Engineer: The target is ribosomal RNA large subunit methyltransferase H from Alphaproteobacteria.

Target sequence: MNITITAVGRMKSRPERILWDEYLRRIKWPVTLHEVEERKALKPKTLIAREAELLSRAIPRGAFVVALDKSGKAFSSRSFAQLFQDWINEKRKYITFVIGGPEGLDNTILSEVDLKLNMGDQTWPHLLVRCMLLEQIYRAQCILTNHPYHR

Starting minibinder: SKEEKRKEIKEIREFIVVLLMQFAKSFDKDDPKRKELLRMIDFVLEAIAESNDPSFREVVRRLRKFVDKNFDDSFDFIKILLSRLPELLDSS

Backbone model:
């Protein structure tokens, strides 16, 4: 099982990189990050549509696609870990998580994904969301392997 | 470079404050833990304003102890960032 995270915005040398690198080191599944960015000053609707195009190009063929969106389903840590167990049992090659920019994800990409995931109702700093996702993936791994990180 | 390390230290300090403020928002306004978080934010802000005094290392140690005592493992982000600051401060 290969995990791909396709996200709007570049971490560069920001503090979010510290968090990302630490959780990436802890996760045993292969994880690939594809950062996309539209640098042109576009109006929100046009920007969101352009970001969806850039995000879609980075999705592997045949991937199970999970969009992070407030309209999505909330999972407990254990029910989120069960998704990973199911993907392993189904022998899925690619699991792709899609994270939009500050304005969110375009409806065209939301209508085409296999699952919409709600990571909570609170507004978080934009670049932190991917680190929150990576922590939850690590927690899912810990649940499946009975690691004490999740008690 | 030294300039890059000072920039990284500054960015980490500011990011810790942002995270602490986000944690404070997760508690009800009347929750005693919210008041404790706001006091810790003020303490960190004062230490930042007083510049690169060696006493900032002590602020980091106290903040780390507070986080370890008052939060479960779900706040692992703050612990990771706090552990990074001493390493940056010790390098020259």
């Amino acid at each position: 099982m290969n995990i791909t995270i396709t996200a709007v915005g570049r971490m560069k040398s920001r503090p979010e990189r510290i968090l990302w690198d630490e959780y990436l080191r802890r996760i045993k599944w292969p994880v690939t990050l594809h950062e996309v960015e539209e640098r042109k000053a576009l109006k929100p609707k046009t920007l969101i549509a352009r970001e969806a195009e850039l995000l879609s190009r980075a999705i592997p063929r045949g991937a199970f696609v999970v969009a992070l969106d407030k309209s999505g389903k909330a999972f407990s840590s254990r029910s989120f870990a069960q998704l990973f167990q199911d993907w392993i049992n189904e022998k899925r090659k690619y699991i792709t998580f899609v994270i939009g920019g500050p304005e969110g994800l375009d409806n065209t990409i939301l209508s085409e994904v296999d699952l919409k995931l709600n990571m909570g109702d609170q507004t978080w700093p934009h670049l932190l969301v991917r680190c929150m996702l990576l922590e939850q993936i690590y927690r899912a791994q810990c649940i499946l392997t009975n690691h004490p990180y999740h008690r | 470079s030294k300039e890059e390390k000072r920039k990284e230290i500054k960015e980490i300090r500011e990011f810790i404050v942002v995270l602490l403020m986000q944690f404070a928002k997760s508690f009800d306004k009347d929750d005693p833990k919210r008041k404790e978080l706001l006091r810790m934010i003020d303490f960190v802000l004062e230490a930042i304003a007083e510049s690169n005094d060696p006493s900032f290392r002590e602020v980091v140690r106290r903040l780390r102890k507070f986080v370890d005592k008052n939060f479960d493992d779900s706040f692992d982000f703050i612990k990771i960032l706090l552990s990074r600051l001493p390493e940056l401060l010790d390098s020259s």

Analyst: Every structure and binding outcome here is a computed prediction, not a measurement.

Engineer: Can you tell me whether p.Glu11Asp/p.Gln22Asn/p.Ile80Tyr/p.Arg84His improves or worsens binding?

Analyst: It worsens predicted binding, and the mutant has no reliable placement. In the starting binder, Glu11 rests on target Pro15, Gln22 on target Trp124 and Pro125, and Ile80 on target Leu19, Glu22 and Tyr23, while Arg84 grazes target Ile18. Shorter side chains may lose reach, or tyrosine may crowd the interface. We keep the start as the working design.

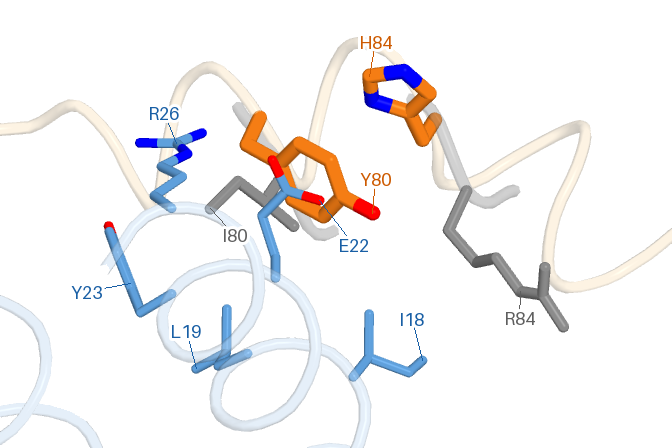
Binder p.Ile80Tyr/p.Arg84His overlaid on the earlier pose near target Ile18, Leu19, Glu22 and Tyr23, with old side chains gray, new ones orange and target residues blue. Only one of the repeated predictions is pictured each time, with dashes for its possible hydrogen bonds; the discussion ignores those that don't recur across predictions.

Engineer: Weaker or stronger: the binder with p.Asp73Gln/p.Phe77Glu?

Analyst: Weaker, by prediction, with no dependable pose. On binder helix 4, Asp73 only brushes target Tyr149, but Phe77 nestles among target Leu19, Tyr23, Leu128, Cys131, Met132 and Glu135. I suspect a carboxylate is unwelcome in that mostly nonpolar pocket, though the swaps aren't separated.

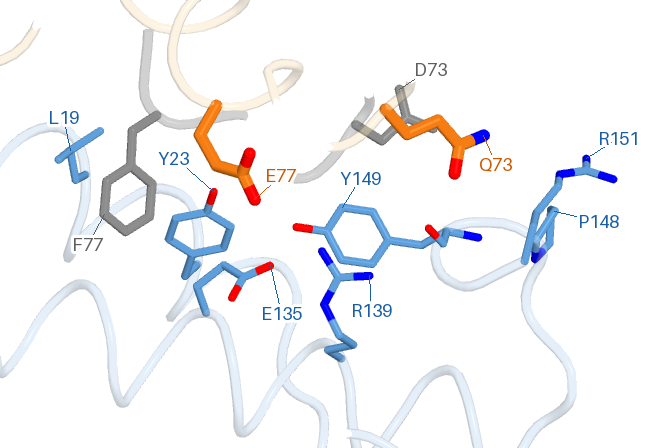
Binder p.Asp73Gln/p.Phe77Glu overlaid on the earlier pose near target Leu19, Tyr23, Glu135 and Tyr149.

Engineer: Any binding penalty from p.Phe15Leu/p.Ser26Asn?

Analyst: None; it's a predicted bonus. On binder helix 1, Leu15 keeps phenylalanine's contacts with target Pro15 and Glu16 but gives up target Leu19. Binder Asn26 hydrogen-bonds to target Gln122, which serine hardly reached. Either the smaller side chain or the new bond could help, and both enter the working design.

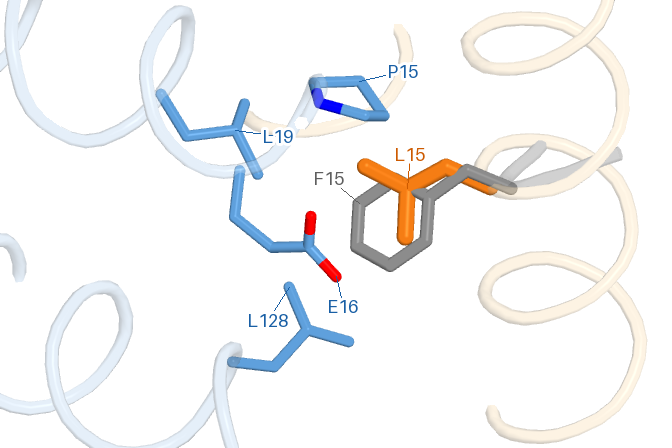
Binder p.Phe15Leu beside target Pro15, Glu16, Leu19 and Leu128.

Engineer: How does p.Glu11Ser/p.Gln22Leu/p.Ser74Asn/p.Pro86Lys stack up against the working design?

Analyst: Ahead of it in modelled binding, so all are carried forward. Binder Ser11 still meets target Pro15, and Leu22 offers target Trp124 a greasier partner than glutamine. Binder Asn74 gains a hydrogen bond to target Arg139, and Asp76 now leans on target Tyr149. Binder position 86 makes no lasting contact either way, but losing proline may steady helix 4. No single swap can take the credit.

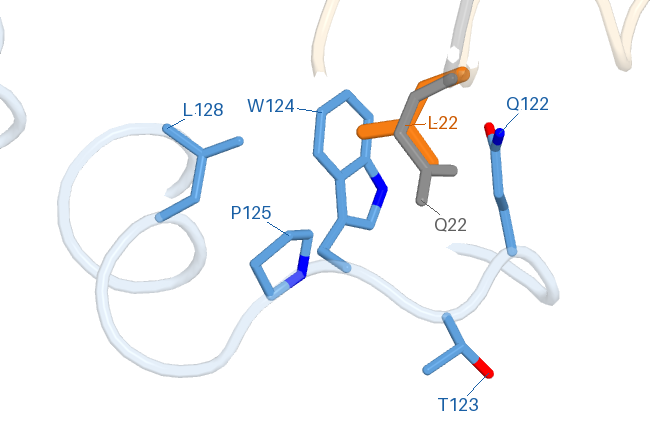
Binder p.Gln22Leu beside target Trp124, Pro125 and Leu128.

Engineer: Suppose we introduce p.Ser11Lys/p.Ile12Lys/p.Leu15Met/p.Asp73Glu. What happens to binding?

Analyst: It is predicted to weaken sharply, leaving no trustworthy pose. In the working design, Ser11, Ile12 and Leu15 cover target Pro15, Ile18 and Glu16, while Asp73 skims the target near Arg139. Charged lysines plausibly suit the nonpolar proline and isoleucine poorly, though the other swaps may contribute.

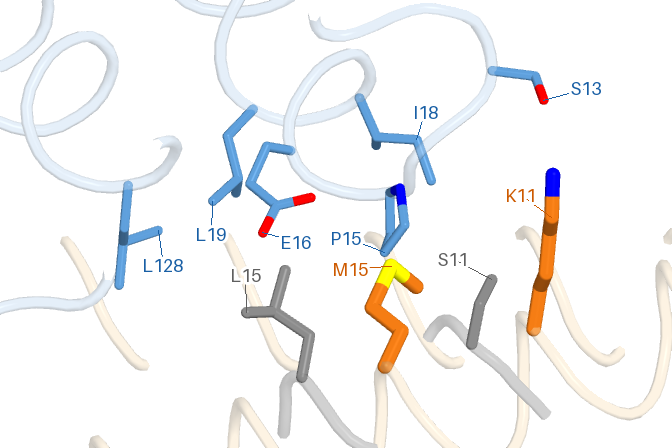
Binder p.Ser11Lys/p.Leu15Met overlaid on the earlier pose near target Pro15, Glu16 and Ile18.

Engineer: Does p.Asp73Val/p.Ile80Val improve or worsen binding?

Analyst: It worsens it in the model. Binder Val73 sits against target Arg139 and Tyr149, which aspartate only skimmed. Binder Val80, a carbon smaller than isoleucine, keeps target Leu19 and Glu22 but loses Tyr23. That lost packing may outweigh the gain.

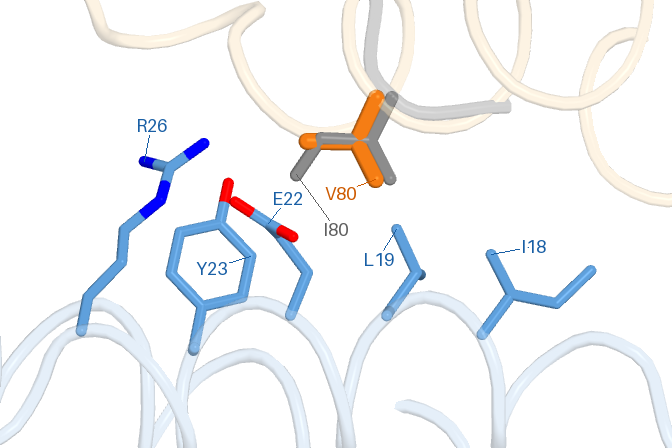
Binder p.Ile80Val beside target Leu19, Glu22 and Tyr23.

Engineer: Weaker or stronger with p.Phe77Met?

Analyst: Stronger, the prediction says, and Met77 joins the working design. It retains target Leu19, Tyr23, Cys131, Met132 and Glu135, dropping Leu128. Since it adds no partner, I infer that a flexible nonpolar chain fits this pocket more comfortably than a rigid ring.

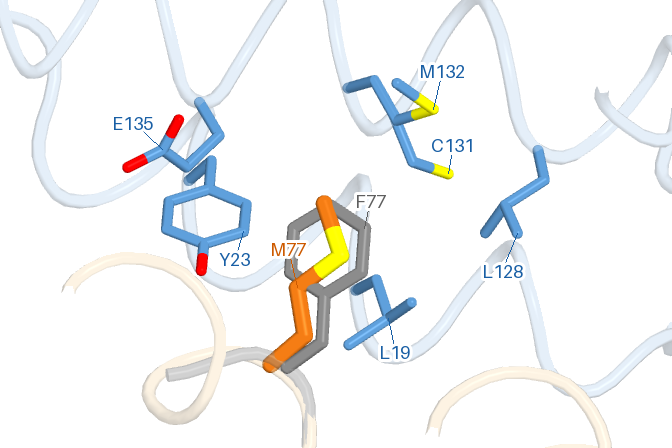
Binder p.Phe77Met among target Leu19, Tyr23, Cys131, Met132 and Glu135.

Engineer: Is there a penalty for p.Glu8Leu/p.Leu15Phe?

Analyst: Yes, a large predicted one. Binder Leu8 grazes target Ile18, as glutamate did, and also target Ser13. Binder Phe15 touches target Pro15 and Glu16, just like leucine. The contacts don't explain the drop, although leucine at 15 is on the favored side of both comparisons with phenylalanine.

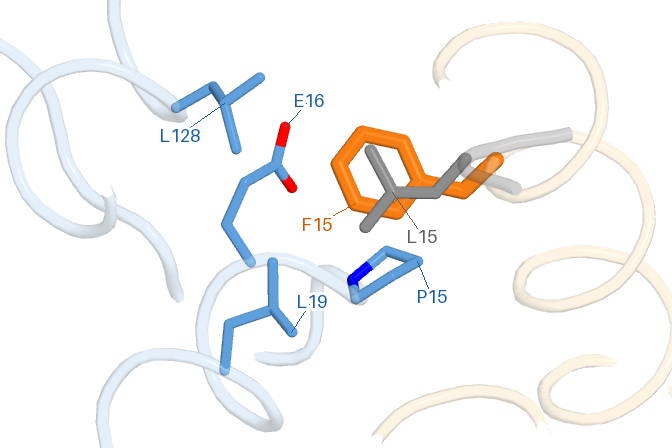
Binder p.Leu15Phe beside target Pro15, Glu16 and Leu19.

Engineer: Where does p.Ser11Glu/p.Leu22Lys/p.Asp73Glu/p.Met77Leu stand against the working design?

Analyst: Behind it in computed binding. Binder Glu11 keeps target Pro15, and Glu73 keeps the salt bridge that Asp73 now makes with target Arg139. Binder Lys22 stays on target Trp124, joined by Phe23, and hydrogen-bonds to the target's Thr123 backbone. Binder Leu77 gains a backbone hydrogen bond to target Tyr23 but loses target Cys131 and Met132. The new bonds may not make up for a less well filled pocket.

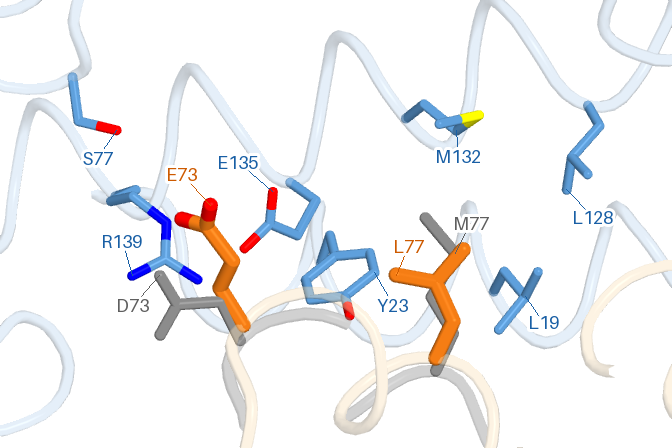
Binder p.Asp73Glu/p.Met77Leu near target Tyr23, Met132, Glu135 and Arg139.

Engineer: What would p.Met77Arg do to binding?

Analyst: It would probably weaken it greatly, and no convincing pose emerges. Methionine lies against target Leu19, Tyr23, Cys131 and Met132. Burying arginine's bulky charged tip there is likely too costly, even with target Glu135 nearby.

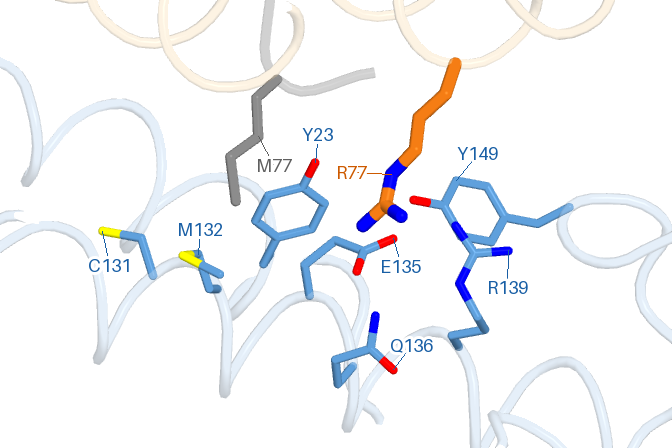
Binder p.Met77Arg overlaid on the earlier pose near target Tyr23, Cys131, Met132 and Glu135.

Engineer: Can you tell me whether p.Phe23Leu/p.Lys25Phe helps or hurts?

Analyst: It hurts predicted binding badly, and the placement becomes uncertain. Binder Phe23 and Lys25 make only glancing contact with target Trp124 and Gln122, respectively, which doesn't account for the loss. The swaps might disturb the binder's own packing.

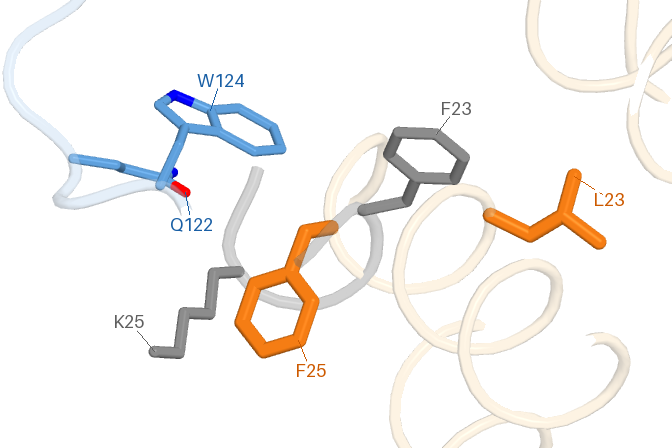
Binder p.Phe23Leu/p.Lys25Phe overlaid on the earlier pose near target Gln122 and Trp124.

Engineer: Stronger or weaker with p.Leu19Tyr/p.Met77Glu?

Analyst: Much weaker in the prediction, without a credible pose. Binder Leu19 normally meets target Leu128, where tyrosine may be too large. Binder Glu77 would bring a negative charge into methionine's pocket, beside target Glu135. That fits the arginine result, though either swap could be responsible.

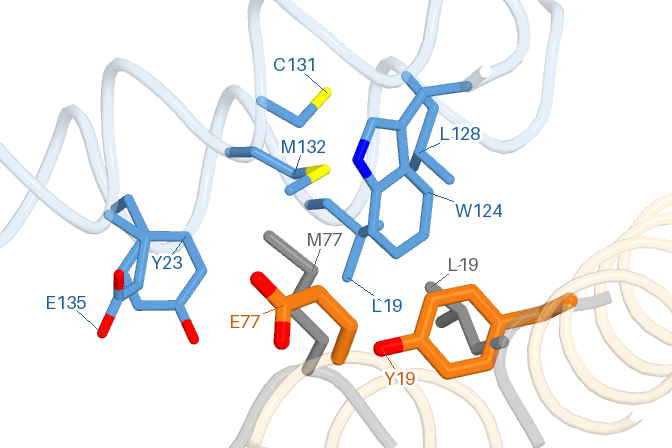
Binder p.Leu19Tyr/p.Met77Glu near target Tyr23, Leu128, Met132 and Glu135.

Engineer: Does p.Arg13Ser/p.Leu22Met cost any binding?

Analyst: No, it brings a predicted gain, and both swaps enter the working design. Binder position 13 has no persistent target contact before or after, and Met22 lies on target Trp124 as leucine did. Methionine's pliable, sulfur-bearing chain may suit the aromatic ring, but an indirect effect of serine is also possible.

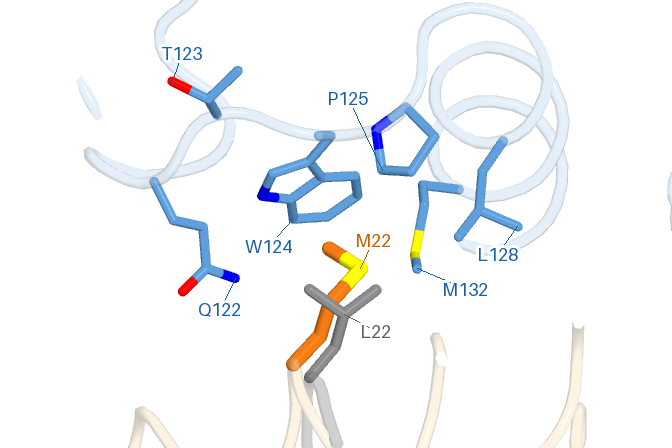
Binder p.Leu22Met beside target Trp124, Pro125 and Leu128.

Engineer: How does p.Asp73Tyr compare with the working design?

Analyst: Roughly level in predicted binding, so we keep aspartate. Binder Asp73 touches and forms a salt bridge with target Arg139, whereas tyrosine finds no stable partner. The bridge seems dispensable, perhaps because water competes for those charges.

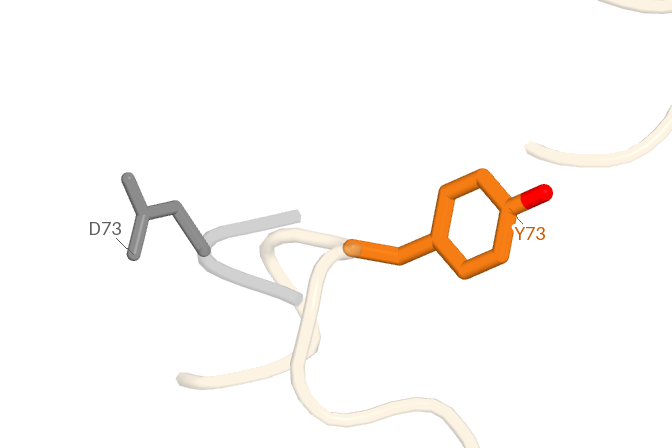
Binder p.Asp73Tyr with the old binder overlaid on the new pose and no target residue close enough to draw.

Engineer: Suppose we make p.Leu15Ala. What happens?

Analyst: Binding is expected to weaken. Alanine keeps target Pro15 but loses Glu16, and binder Leu19 comes off target Leu128. New contacts from binder Glu8 to target Arg14 and binder Leu81 to target Pro15 don't compensate. Leucine's bulk may help seat helix 1.

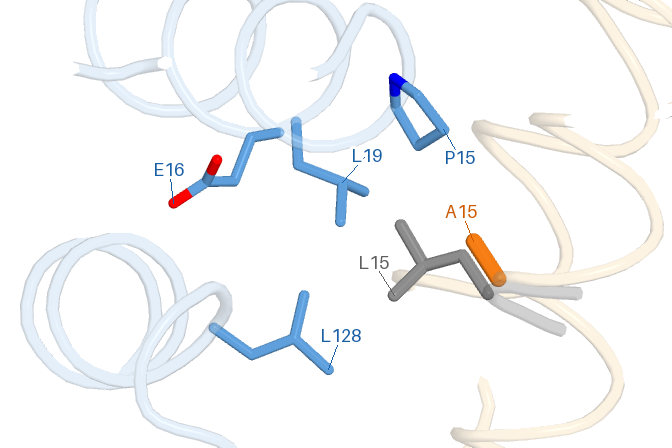
Binder p.Leu15Ala beside target Pro15, Glu16 and Leu128.

Engineer: Is binding better or worse with p.Phe71His/p.Leu81Trp?

Analyst: Far worse, as modelled, with no settled pose. Binder Leu81 fits against target Ile18 and Leu19, where tryptophan may lack room. Binder Phe71 sits in a loop without regular target contact, so histidine could be acting through the fold.

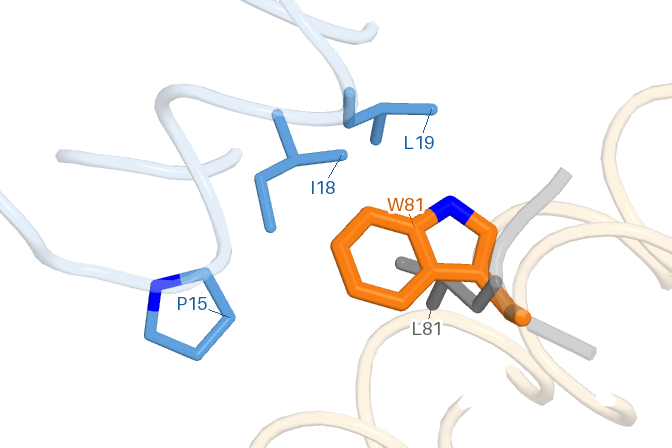
Binder p.Leu81Trp near target Pro15, Ile18 and Leu19.

Engineer: Weaker or stronger: the p.Leu19Pro/p.Met22His mutant?

Analyst: Predicted to be much weaker. Binder Pro19 leaves target Leu128 and just brushes target Trp124. Binder His22 stays on that tryptophan and Val18 joins it, while Met77 loses target Cys131. Proline lacks the backbone hydrogen a helix needs, so it may distort helix 1, though histidine's share is unknown.

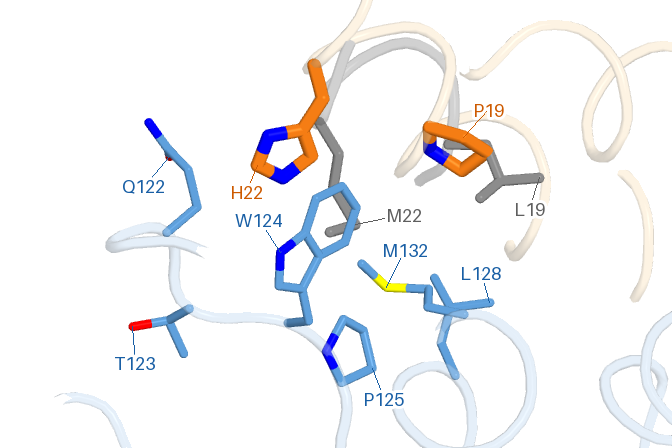
Binder p.Leu19Pro/p.Met22His near target Trp124, Pro125 and Leu128.

Engineer: Any penalty from p.Ser11Tyr/p.Leu81Met?

Analyst: Yes, the model predicts one. Binder Tyr11 keeps target Pro15 and adds packing and a hydrogen bond with target Glu16, while Met81 preserves leucine's contacts with target Ile18 and Leu19. But binder Ile12 shifts from target Ile18 to Pro15, and binder Leu19 loses target Leu128. Helix 1 may be displaced at the expense of its nonpolar contacts.

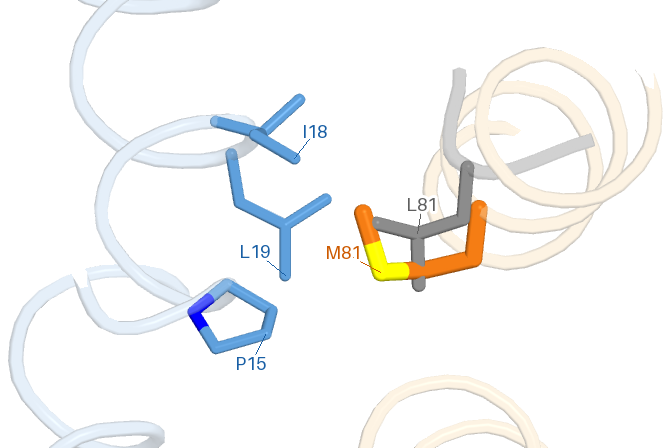
Binder p.Leu81Met beside target Pro15, Ile18 and Leu19.

Engineer: Which design comes out best overall?

Analyst: The one carrying p.Glu11Ser/p.Arg13Ser/p.Phe15Leu/p.Gln22Met/p.Ser26Asn/p.Ser74Asn/p.Phe77Met/p.Pro86Lys. Its predicted binding is far better than the start's, and its interface is modelled with confidence.

Final sequence: SKEEKRKEIKSISELIVVLLMMFAKNFDKDDPKRKELLRMIDFVLEAIAESNDPSFREVVRRLRKFVDKNFDDNFDMIKILLSRLKELLDSS

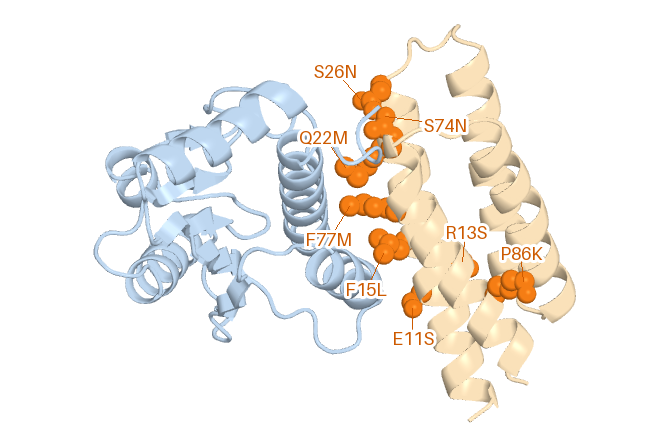
The whole final complex, with the target pale blue, the binder pale orange and side chains that differ from the start as orange spheres.

Engineer: What does this target want from a binder?

Analyst: The predictions favor medium-sized nonpolar side chains on two helices. On binder helix 4, Met77 fills the pocket around target Leu19, Tyr23, Cys131 and Met132, with Ile80 and Leu81 covering the neighboring surface and Arg84 resting on target Ile18. On binder helix 1, they favor a small Ser11 at target Pro15, Ile12 on Ile18, Leu15 on Pro15 and Glu16, Leu19 on Leu128, and Met22 on Trp124. The preferences at binder 77 and 15 are the best supported, since single swaps test them.

Polar contacts are less certain. Binder Asp76 hydrogen-bonds to target Tyr23 and pairs with target Arg26, but is never varied. The binder's Asp73 bridge looks optional, and the hydrogen bonds from its Asn26 and Asn74 don't feature in the final interface.

The predictions argue against charge at binder 77 and shrinking 15 to alanine. More tentatively, because these swaps come in groups, they disfavor lysine at 12, proline at 19, valine at 80, and large rings at 11, 15, 19, 80 or 81. They do not reward extra hydrogen bonds that come with lost nonpolar packing.